The target is a bacterial DUF5615 domain-containing protein. The site in question is a helical surface with an adjoining loop and strands, where acidic, basic and hydrophobic side chains lie close together.

Target sequence: MASVGHDVVWAGDWPEDPGDEIILARAYDDRGILVTLDKDFGELAVFRGSPHCGILRLVDFRASQQAAVCVQVLRKHADELAAGAIITAEPGILRIRNPHHPPS

The binder is a nanobody, and its starting sequence is: QVQLVESGGGLVQAGDSLRLSCAASGRTSSINIMGWFRQAPGKERERVASILIRRGSIDYADSVKGRFTISRDNAKRTLYLQMNTLKPEDTAVYYCAALLPGYEMYWGQGTQVTVSS

Predicted starting complex, target first:
Amino acid sequence: MASVGHDVVWAGDWPEDPGDEIILARAYDDRGILVTLDKDFGELAVFRGSPHCGILRLVDFRASQQAAVCVQVLRKHADELAAGAIITAEPGILRIRNPHHPPS
Amino acid sequence: QVQLVESGGGLVQAGDSLRLSCAASGRTSSINIMGWFRQAPGKERERVASILIRRGSIDYADSVKGRFTISRDNAKRTLYLQMNTLKPEDTAVYYCAALLPGYEMYWGQGTQVTVSS
Repeated sequence: MASVGHDVVWAGDWPEDPGDEIILARAYDDRGILVTLDKDFGELAVFRGSPHCGILRLVDFRASQQAAVCVQVLRKHADELAAGAIITAEPGILRIRNPHHPPS
Repeated sequence: QVQLVESGGGLVQAGDSLRLSCAASGRTSSINIMGWFRQAPGKERERVASILIRRGSIDYADSVKGRFTISRDNAKRTLYLQMNTLKPEDTAVYYCAALLPGYEMYWGQGTQVTVSS
């Protein structure tokens, strides 16, 4: 993950869940792209305006696939994530939301 | 789709209280976050308060902390904003908002709150 020029923070790496807002804030403090299976982080970013350095949500991938999908998405979309995009990846579909423009 | 209808706005004096209500209808079981925003004339719309439906996590803008309370009646699909110790700076159109999967944001029509000094 570091080879794409950005630190990556996995939302599941905390030994106890301190709450979504704290996890999101810690990833932002580290300037890390937050990778998660959980929809709540993107929702916090959109609704509450919580700051972040990119959020990548993985949907319907097997655990063995997740790291490879993350690397592939980061190689193609690191600039968008660094700019604060929220990306949802699922098999065959990649959805990108840019928070710098009103949603349409 | 979701429909949101605000009520409870009005003209009050500084120091008074008001309670806003937002009735949600339609596919309300899909709502992930609800909250209140406000927009004063010539200003950008700003977040006032929000609640995550599943976890119950509540958040307030700094300017309203300690004065406003958000709450929800899950059975009636109604969101409330209790506004105490109102100030002229609170004058704005208040909007109920809901976030659904896919980051779809739904808005009510707004209710005017005017606080005179």

Numbering runs sequentially along each chain, not by an antibody scheme. Every structure here, and every gain, loss or lack of change, is computed rather than measured. Each candidate is compared with the parent sequence, the best design up to that point. All edits are in the binder.

What does S50D+R54E do in CDR2? Ser50 rests against target Phe47 and hydrogen-bonds to target Arg48, while Arg54 sits near the like charge of target Lys39.

Prediction: The candidate ranks far better and becomes the parent sequence. Asp50 keeps the Phe47 contact and forms a salt bridge with Arg48, and Glu54 forms one with Lys39. Better charge matching is the likely reason, though the edits' shares cannot be separated.

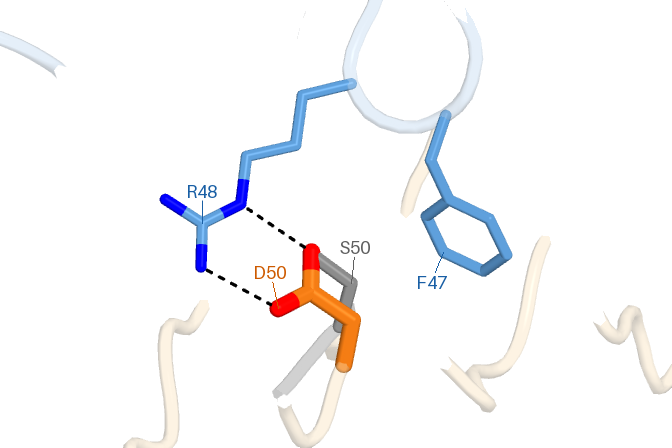
S50D beside target Phe47 and Arg48, with the old side chain gray, the new one orange and the target's residues blue. Each close-up shows one of several predicted models, with close polar atoms joined by dashes; the text goes by what most predictions agree on, which may be fewer bonds.

How does M34S+R55S fare? Met34 in CDR1 only grazes target Phe47, and Arg55 in CDR2 forms salt bridges with target Asp20 and Asp40.

Prediction: The pair is predicted to strengthen binding and is carried forward. Ser55 hydrogen-bonds to target Asp40 through both backbone and side chain, and Ser34 lightly meets target Glu43 and Phe47. Binder Leu52 gains contact with target Asp40, Glu43 and Arg48, while binder Asn32 and Ile33 leave Glu43. The smaller side chains may let CDR2 settle closer.

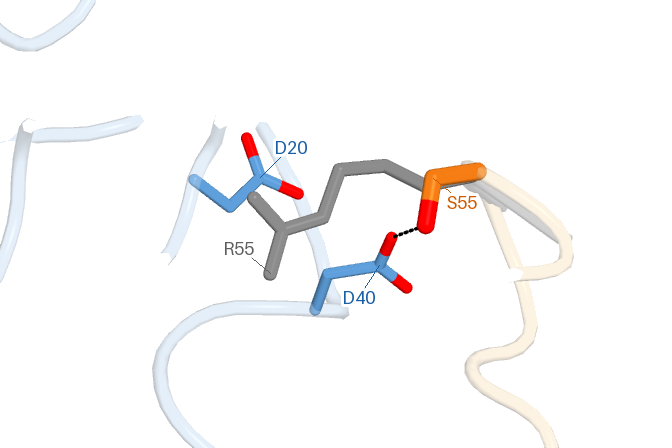
R55S near target Asp20 and Asp40, with the old binder laid onto the new pose.

What happens with L99R? Leu99 in CDR3 lies against target Glu43, Val46 and Phe47.

Prediction: This candidate is expected to be a much weaker binder and is dropped. No reliable pose emerges. Although Glu43 offers an opposite charge, a long, charged arginine probably suits the hydrophobic surface of Val46 and Phe47 poorly.

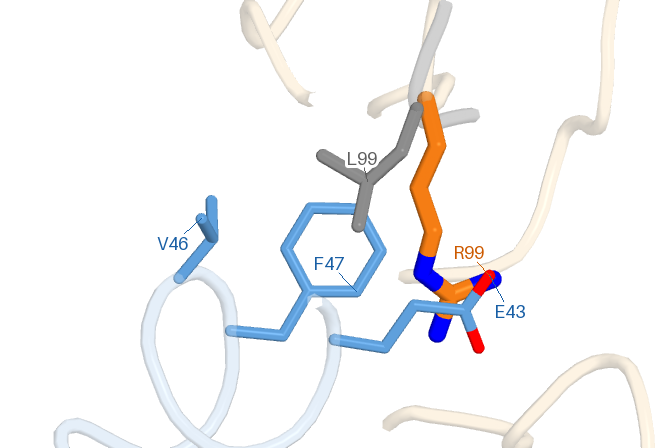
L99R with target Glu43, Val46 and Phe47.

What is the effect of L52H? Leu52 in CDR2 nestles among target Asp40, Glu43, Leu44 and Arg48.

Prediction: It ranks far worse, so the parent sequence stays. His52 hydrogen-bonds to Asp40 and Glu43, but the leucine's packing is gone, as are the backbone hydrogen bonds from binder Ile53 to those same acids. The new polar contacts apparently cannot replace a close nonpolar fit.

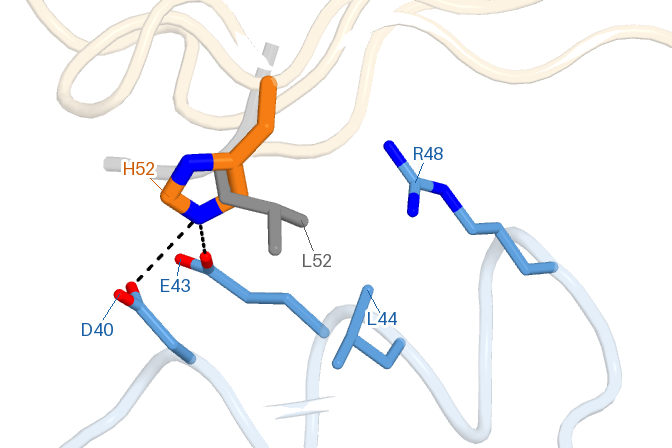
L52H with target Asp40, Glu43, Leu44 and Arg48.

How does E54Q+L99R compare? In the parent sequence, Glu54 lies along target Asp38, Lys39 and Asp40, close to the like charge of Asp38 and with a backbone hydrogen bond to Asp40. Leu99 covers target Glu43, Val46 and Phe47.

Prediction: The candidate is predicted to bind far worse and is set aside. Its placement on the target is uncertain. L99R alone has the same effect, so this says little about glutamine at position 54.

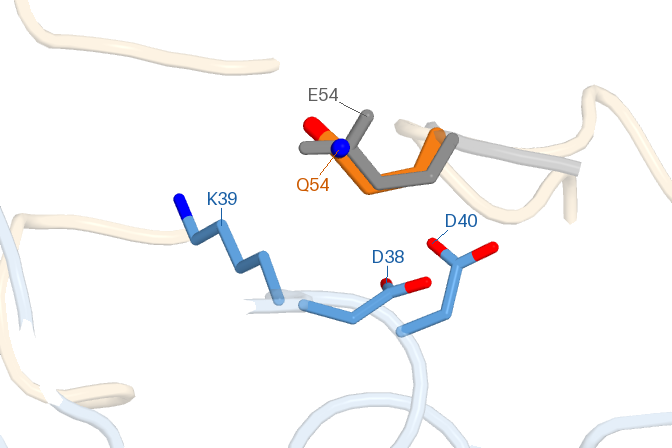
E54Q with target Asp38, Lys39 and Asp40.

What comes of N32K? Asn32 in CDR1 just brushes target Lys39.

Prediction: The ranking is about the same, and the edit is not kept. Lys32 finds no lasting partner, while binder Tyr103 picks up contact with target Lys39. Position 32 seems peripheral in this pose.

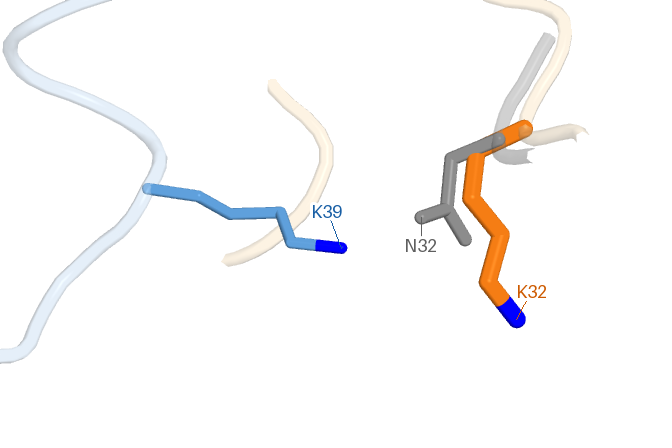
N32K near target Lys39.

What does P101H+M105L do in CDR3? Pro101 makes a backbone hydrogen bond to target Thr88 and leans on target Arg95. Met105 touches target Val46 and Phe47.

Prediction: Predicted binding is essentially unchanged, and the parent sequence stands. His101 retains the proline's contacts and adds a backbone hydrogen bond to target Arg57. Leu105 retains the methionine's and reaches target Pro103. Binder Tyr103, however, loses its hold on target Gly42 and the Lys39 backbone, so gains and losses may cancel.

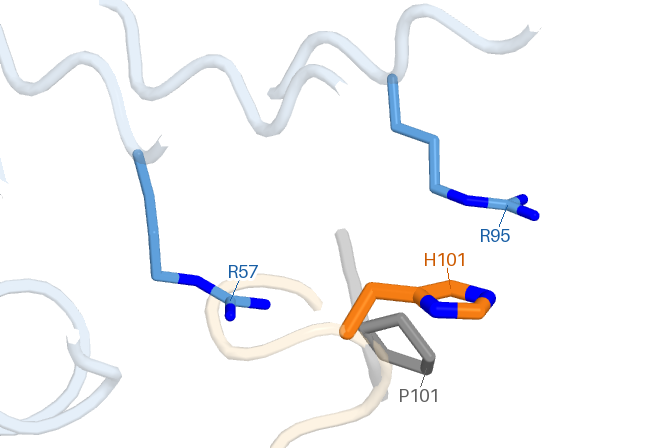
P101H with target Arg57 and Arg95.

How does S34A+P101I fare? Ser34 lightly touches target Glu43 and Phe47, and Pro101 engages target Thr88 and Arg95.

Prediction: The pair is predicted to weaken binding greatly and is discarded. Ala34 only skims Phe47, and Ile101 leaves the strand residues for a faint contact with Glu43. Binder Leu52 also comes away from target Asp40, Glu43 and Leu44. Both CDR2 and CDR3 appear less well seated, but neither edit can be singled out.

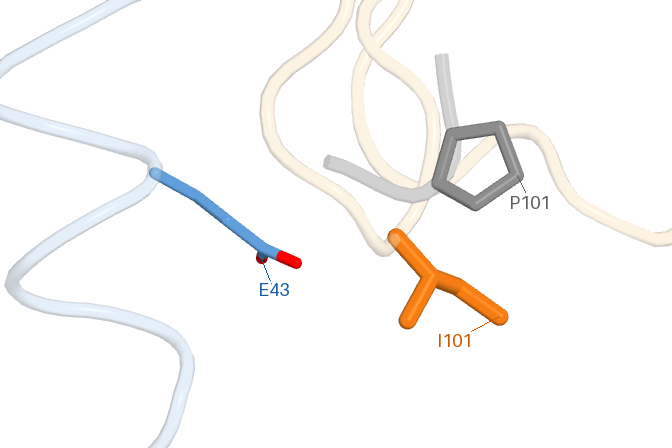
P101I near target Glu43, with the old binder laid onto the new pose.

What follows from D50E+D59M in CDR2? Asp50 contacts target Phe47 and forms a salt bridge with target Arg48, which Asp59 also touches.

Prediction: This candidate ranks far worse and is not adopted. Glu50 keeps the salt bridge, but Met59 hardly reaches Arg48, the pose shifts, and binder Leu52 loses target Asp40, Glu43 and Arg48. The longer acid at 50 or the missing acid at 59 could be responsible. Keeping the salt bridge is evidently not enough.

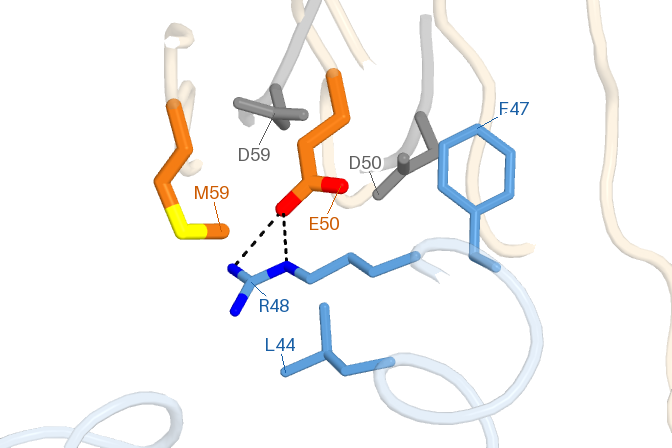
D50E and D59M with target Leu44, Phe47 and Arg48.

What about D50R+I53P? Asp50 pairs with target Arg48 beside Phe47. Ile53 in CDR2 touches target Glu43 and makes backbone hydrogen bonds to it and to target Asp40.

Prediction: A much weaker binder is expected, and the parent sequence is retained. Arg50 still meets Phe47 but puts a positive charge beside Arg48, and binder Ser57 loses its backbone hydrogen bond to that arginine. Pro53 touches target Lys39 and Glu43 but has no backbone NH to donate. Either change could plausibly do harm.

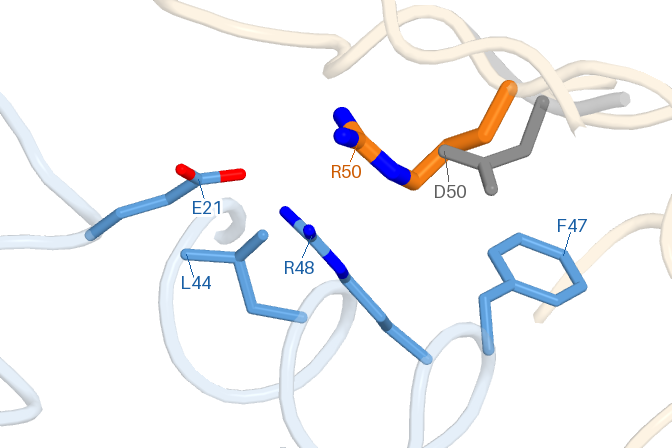
D50R with target Glu21, Leu44, Phe47 and Arg48.

What is the effect of E104K? Glu104 in CDR3 has only a glancing contact with target Arg97.

Prediction: The candidate ranks about level with the parent sequence and does not replace it. Lys104 makes no consistent target contact. Reversing the charge probably matters little because this side chain is hardly engaged.

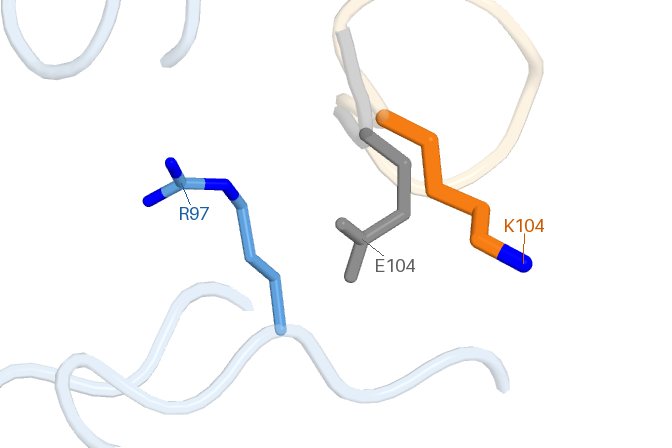
E104K near target Arg97.

How does D50S+Y103N compare? Asp50 holds the salt bridge to target Arg48. Tyr103 in CDR3 lies against target Gly42, Glu43, Arg57 and Ile86, hydrogen-bonds to the backbone of target Lys39, and uses its own backbone to bond to target Arg97.

Prediction: It is predicted to bind far worse and is dropped. The model finds no dependable arrangement for the complex. Serine gives up the charge pairing, and asparagine is probably too small to span helix and strands as tyrosine does. Their separate costs are unknown.

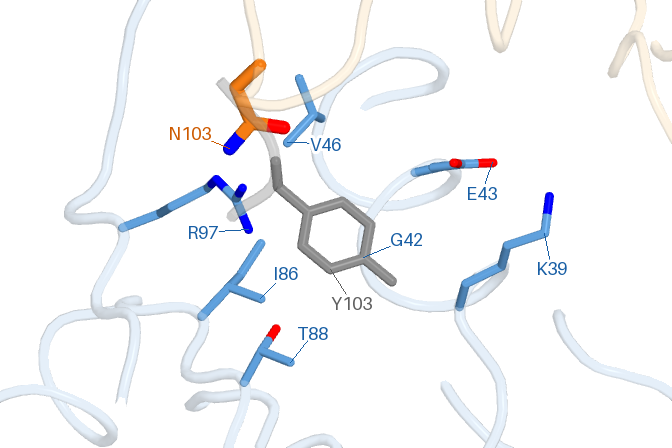
Y103N with target Lys39, Gly42, Glu43, Val46, Ile86, Thr88 and Arg97.

What happens with E54R, which restores the starting residue? Glu54 runs alongside target Asp38, Lys39 and Asp40, its backbone bonded to Asp40.

Prediction: There is no appreciable change in rank, and Glu54 stays. Arg54 forms salt bridges with target Asp20 and Asp38 and keeps the backbone bond. With both acids and a lysine nearby, this spot seems to accept either charge. That hints that S50D mattered more in the first candidate, although the surrounding sequence has since changed.

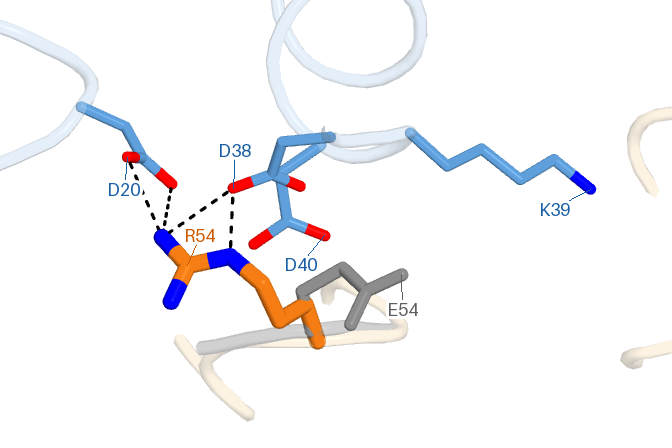
E54R with target Asp20, Asp38, Lys39 and Asp40.

What comes of D50W+L99W? Both Asp50 and Leu99 touch target Phe47. Asp50 also pairs with target Arg48, and Leu99 reaches target Glu43 and Val46.

Prediction: The edits are predicted to weaken binding sharply and are not kept. No trustworthy pose is obtained. The tryptophans may crowd the space around Phe47, and the acid facing Arg48 is lost as well.

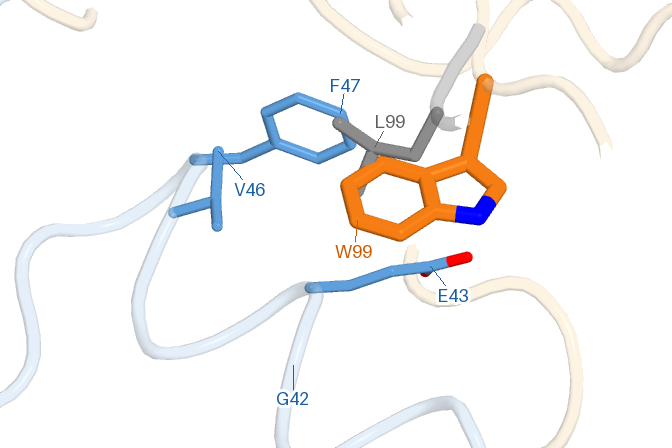
L99W with target Gly42, Glu43, Val46 and Phe47.

What does G35S do? Gly35, at the end of CDR1, makes only marginal contact with target Phe47.

Prediction: The effect on predicted binding is neutral, leaving the parent sequence in place. Ser35 now sits against Phe47, while binder Ala97 loses its contact with that ring. One small contact appears to be traded for another.

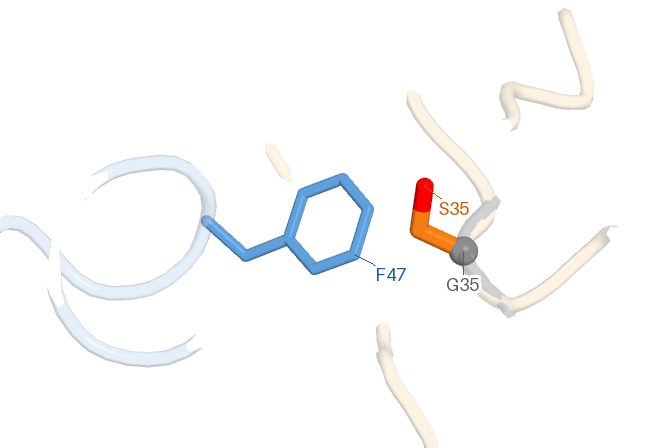
G35S beside target Phe47.

How does E104D fare? Glu104 sits at the fringe of the interface, grazing target Arg97.

Prediction: It ranks much the same and is not carried forward. Asp104 touches Arg97 just as lightly. Together with the lysine result, this suggests that neither length nor charge matters much here.

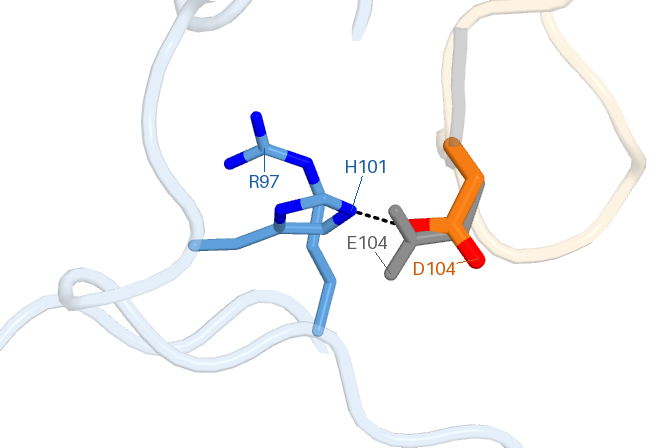
E104D near target Arg97 and His101.

What follows from S34G+A97S? Ser34 skims target Glu43 and Phe47, and Ala97 in CDR3 rests against Phe47.

Prediction: The candidate ranks worse, and the parent sequence stands. Ser97 still contacts Phe47, and Gly34 brushes only that ring. Binder Leu52 loses target Asp40, Glu43 and Arg48, while binder Asn32 and Ile33 return to Glu43. A similar rearrangement accompanies the candidate with S34A, so Ser34 may help seat the binder, though it is never changed alone.

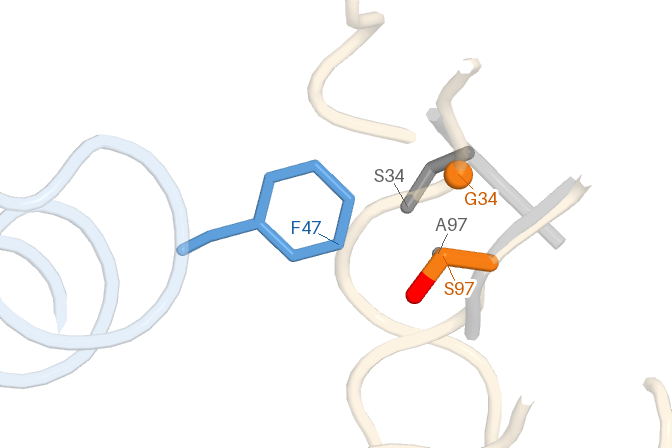
A97S and S34G near target Phe47, with the old binder laid onto the new pose.

What is the effect of M105V? Met105 in CDR3 lies against target Val46 and Phe47.

Prediction: This candidate is expected to be a stronger binder and becomes the parent sequence. Val105 contacts Phe47 but not Val46, and the binder's framework Arg47 gains contact with target Arg48. A short, branched side chain may fit more neatly than methionine or leucine, but the contacts alone do not explain the gain.

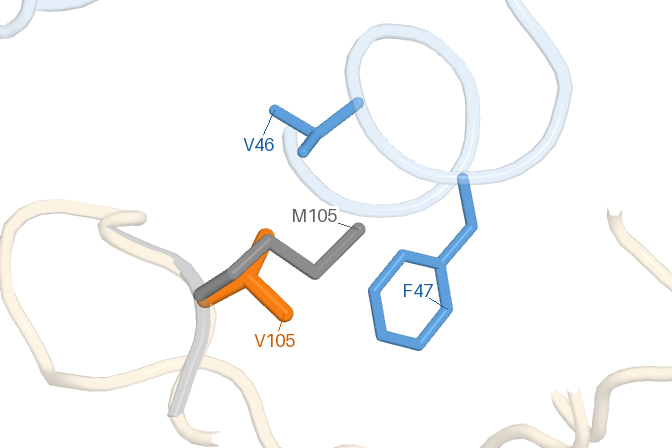
M105V with target Val46 and Phe47.

The best design overall carries S50D+R54E+M34S+R55S+M105V. It ranks far better than the starting design, and its interface is predicted with confidence.

Final sequence: QVQLVESGGGLVQAGDSLRLSCAASGRTSSINISGWFRQAPGKERERVADILIESGSIDYADSVKGRFTISRDNAKRTLYLQMNTLKPEDTAVYYCAALLPGYEVYWGQGTQVTVSS

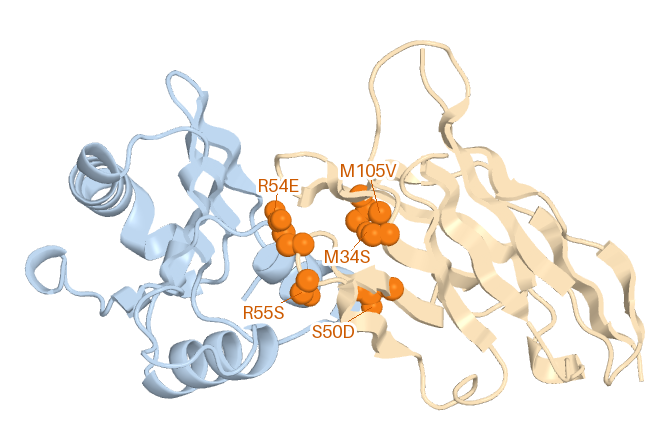
The whole final complex, with the target pale blue, the binder pale orange and the side chains that differ from the start as orange spheres.

What does this target want from a binder? The predictions favor a close, largely hydrophobic fit around target Phe47, supplied by binder Phe37, Ala97, Leu99 and a compact valine at 105. Next to it, they favor aspartate at binder position 50, facing target Arg48, although that position is only ever edited alongside another.

Along target Asp40 and Glu43, they favor leucine at binder position 52, a free backbone NH at 53, and small hydrogen-bonding serines at 34 and 55. Toward the strands, the favored designs keep binder Tyr103 reaching from target Gly42 to Ile86, and a backbone hydrogen bond from binder position 101 to target Thr88. Binder positions 32, 35, 54 and 104 tolerate the single edits tried.

The clearest things to avoid, by these predictions, are arginine at binder position 99 and histidine at 52. Evidence from paired edits also argues against bulk around target Phe47, a positive charge at binder position 50, proline at 53, isoleucine at 101 and a small residue at 103. New hydrogen bonds or salt bridges do not in themselves improve predicted binding, so the packing they displace matters too.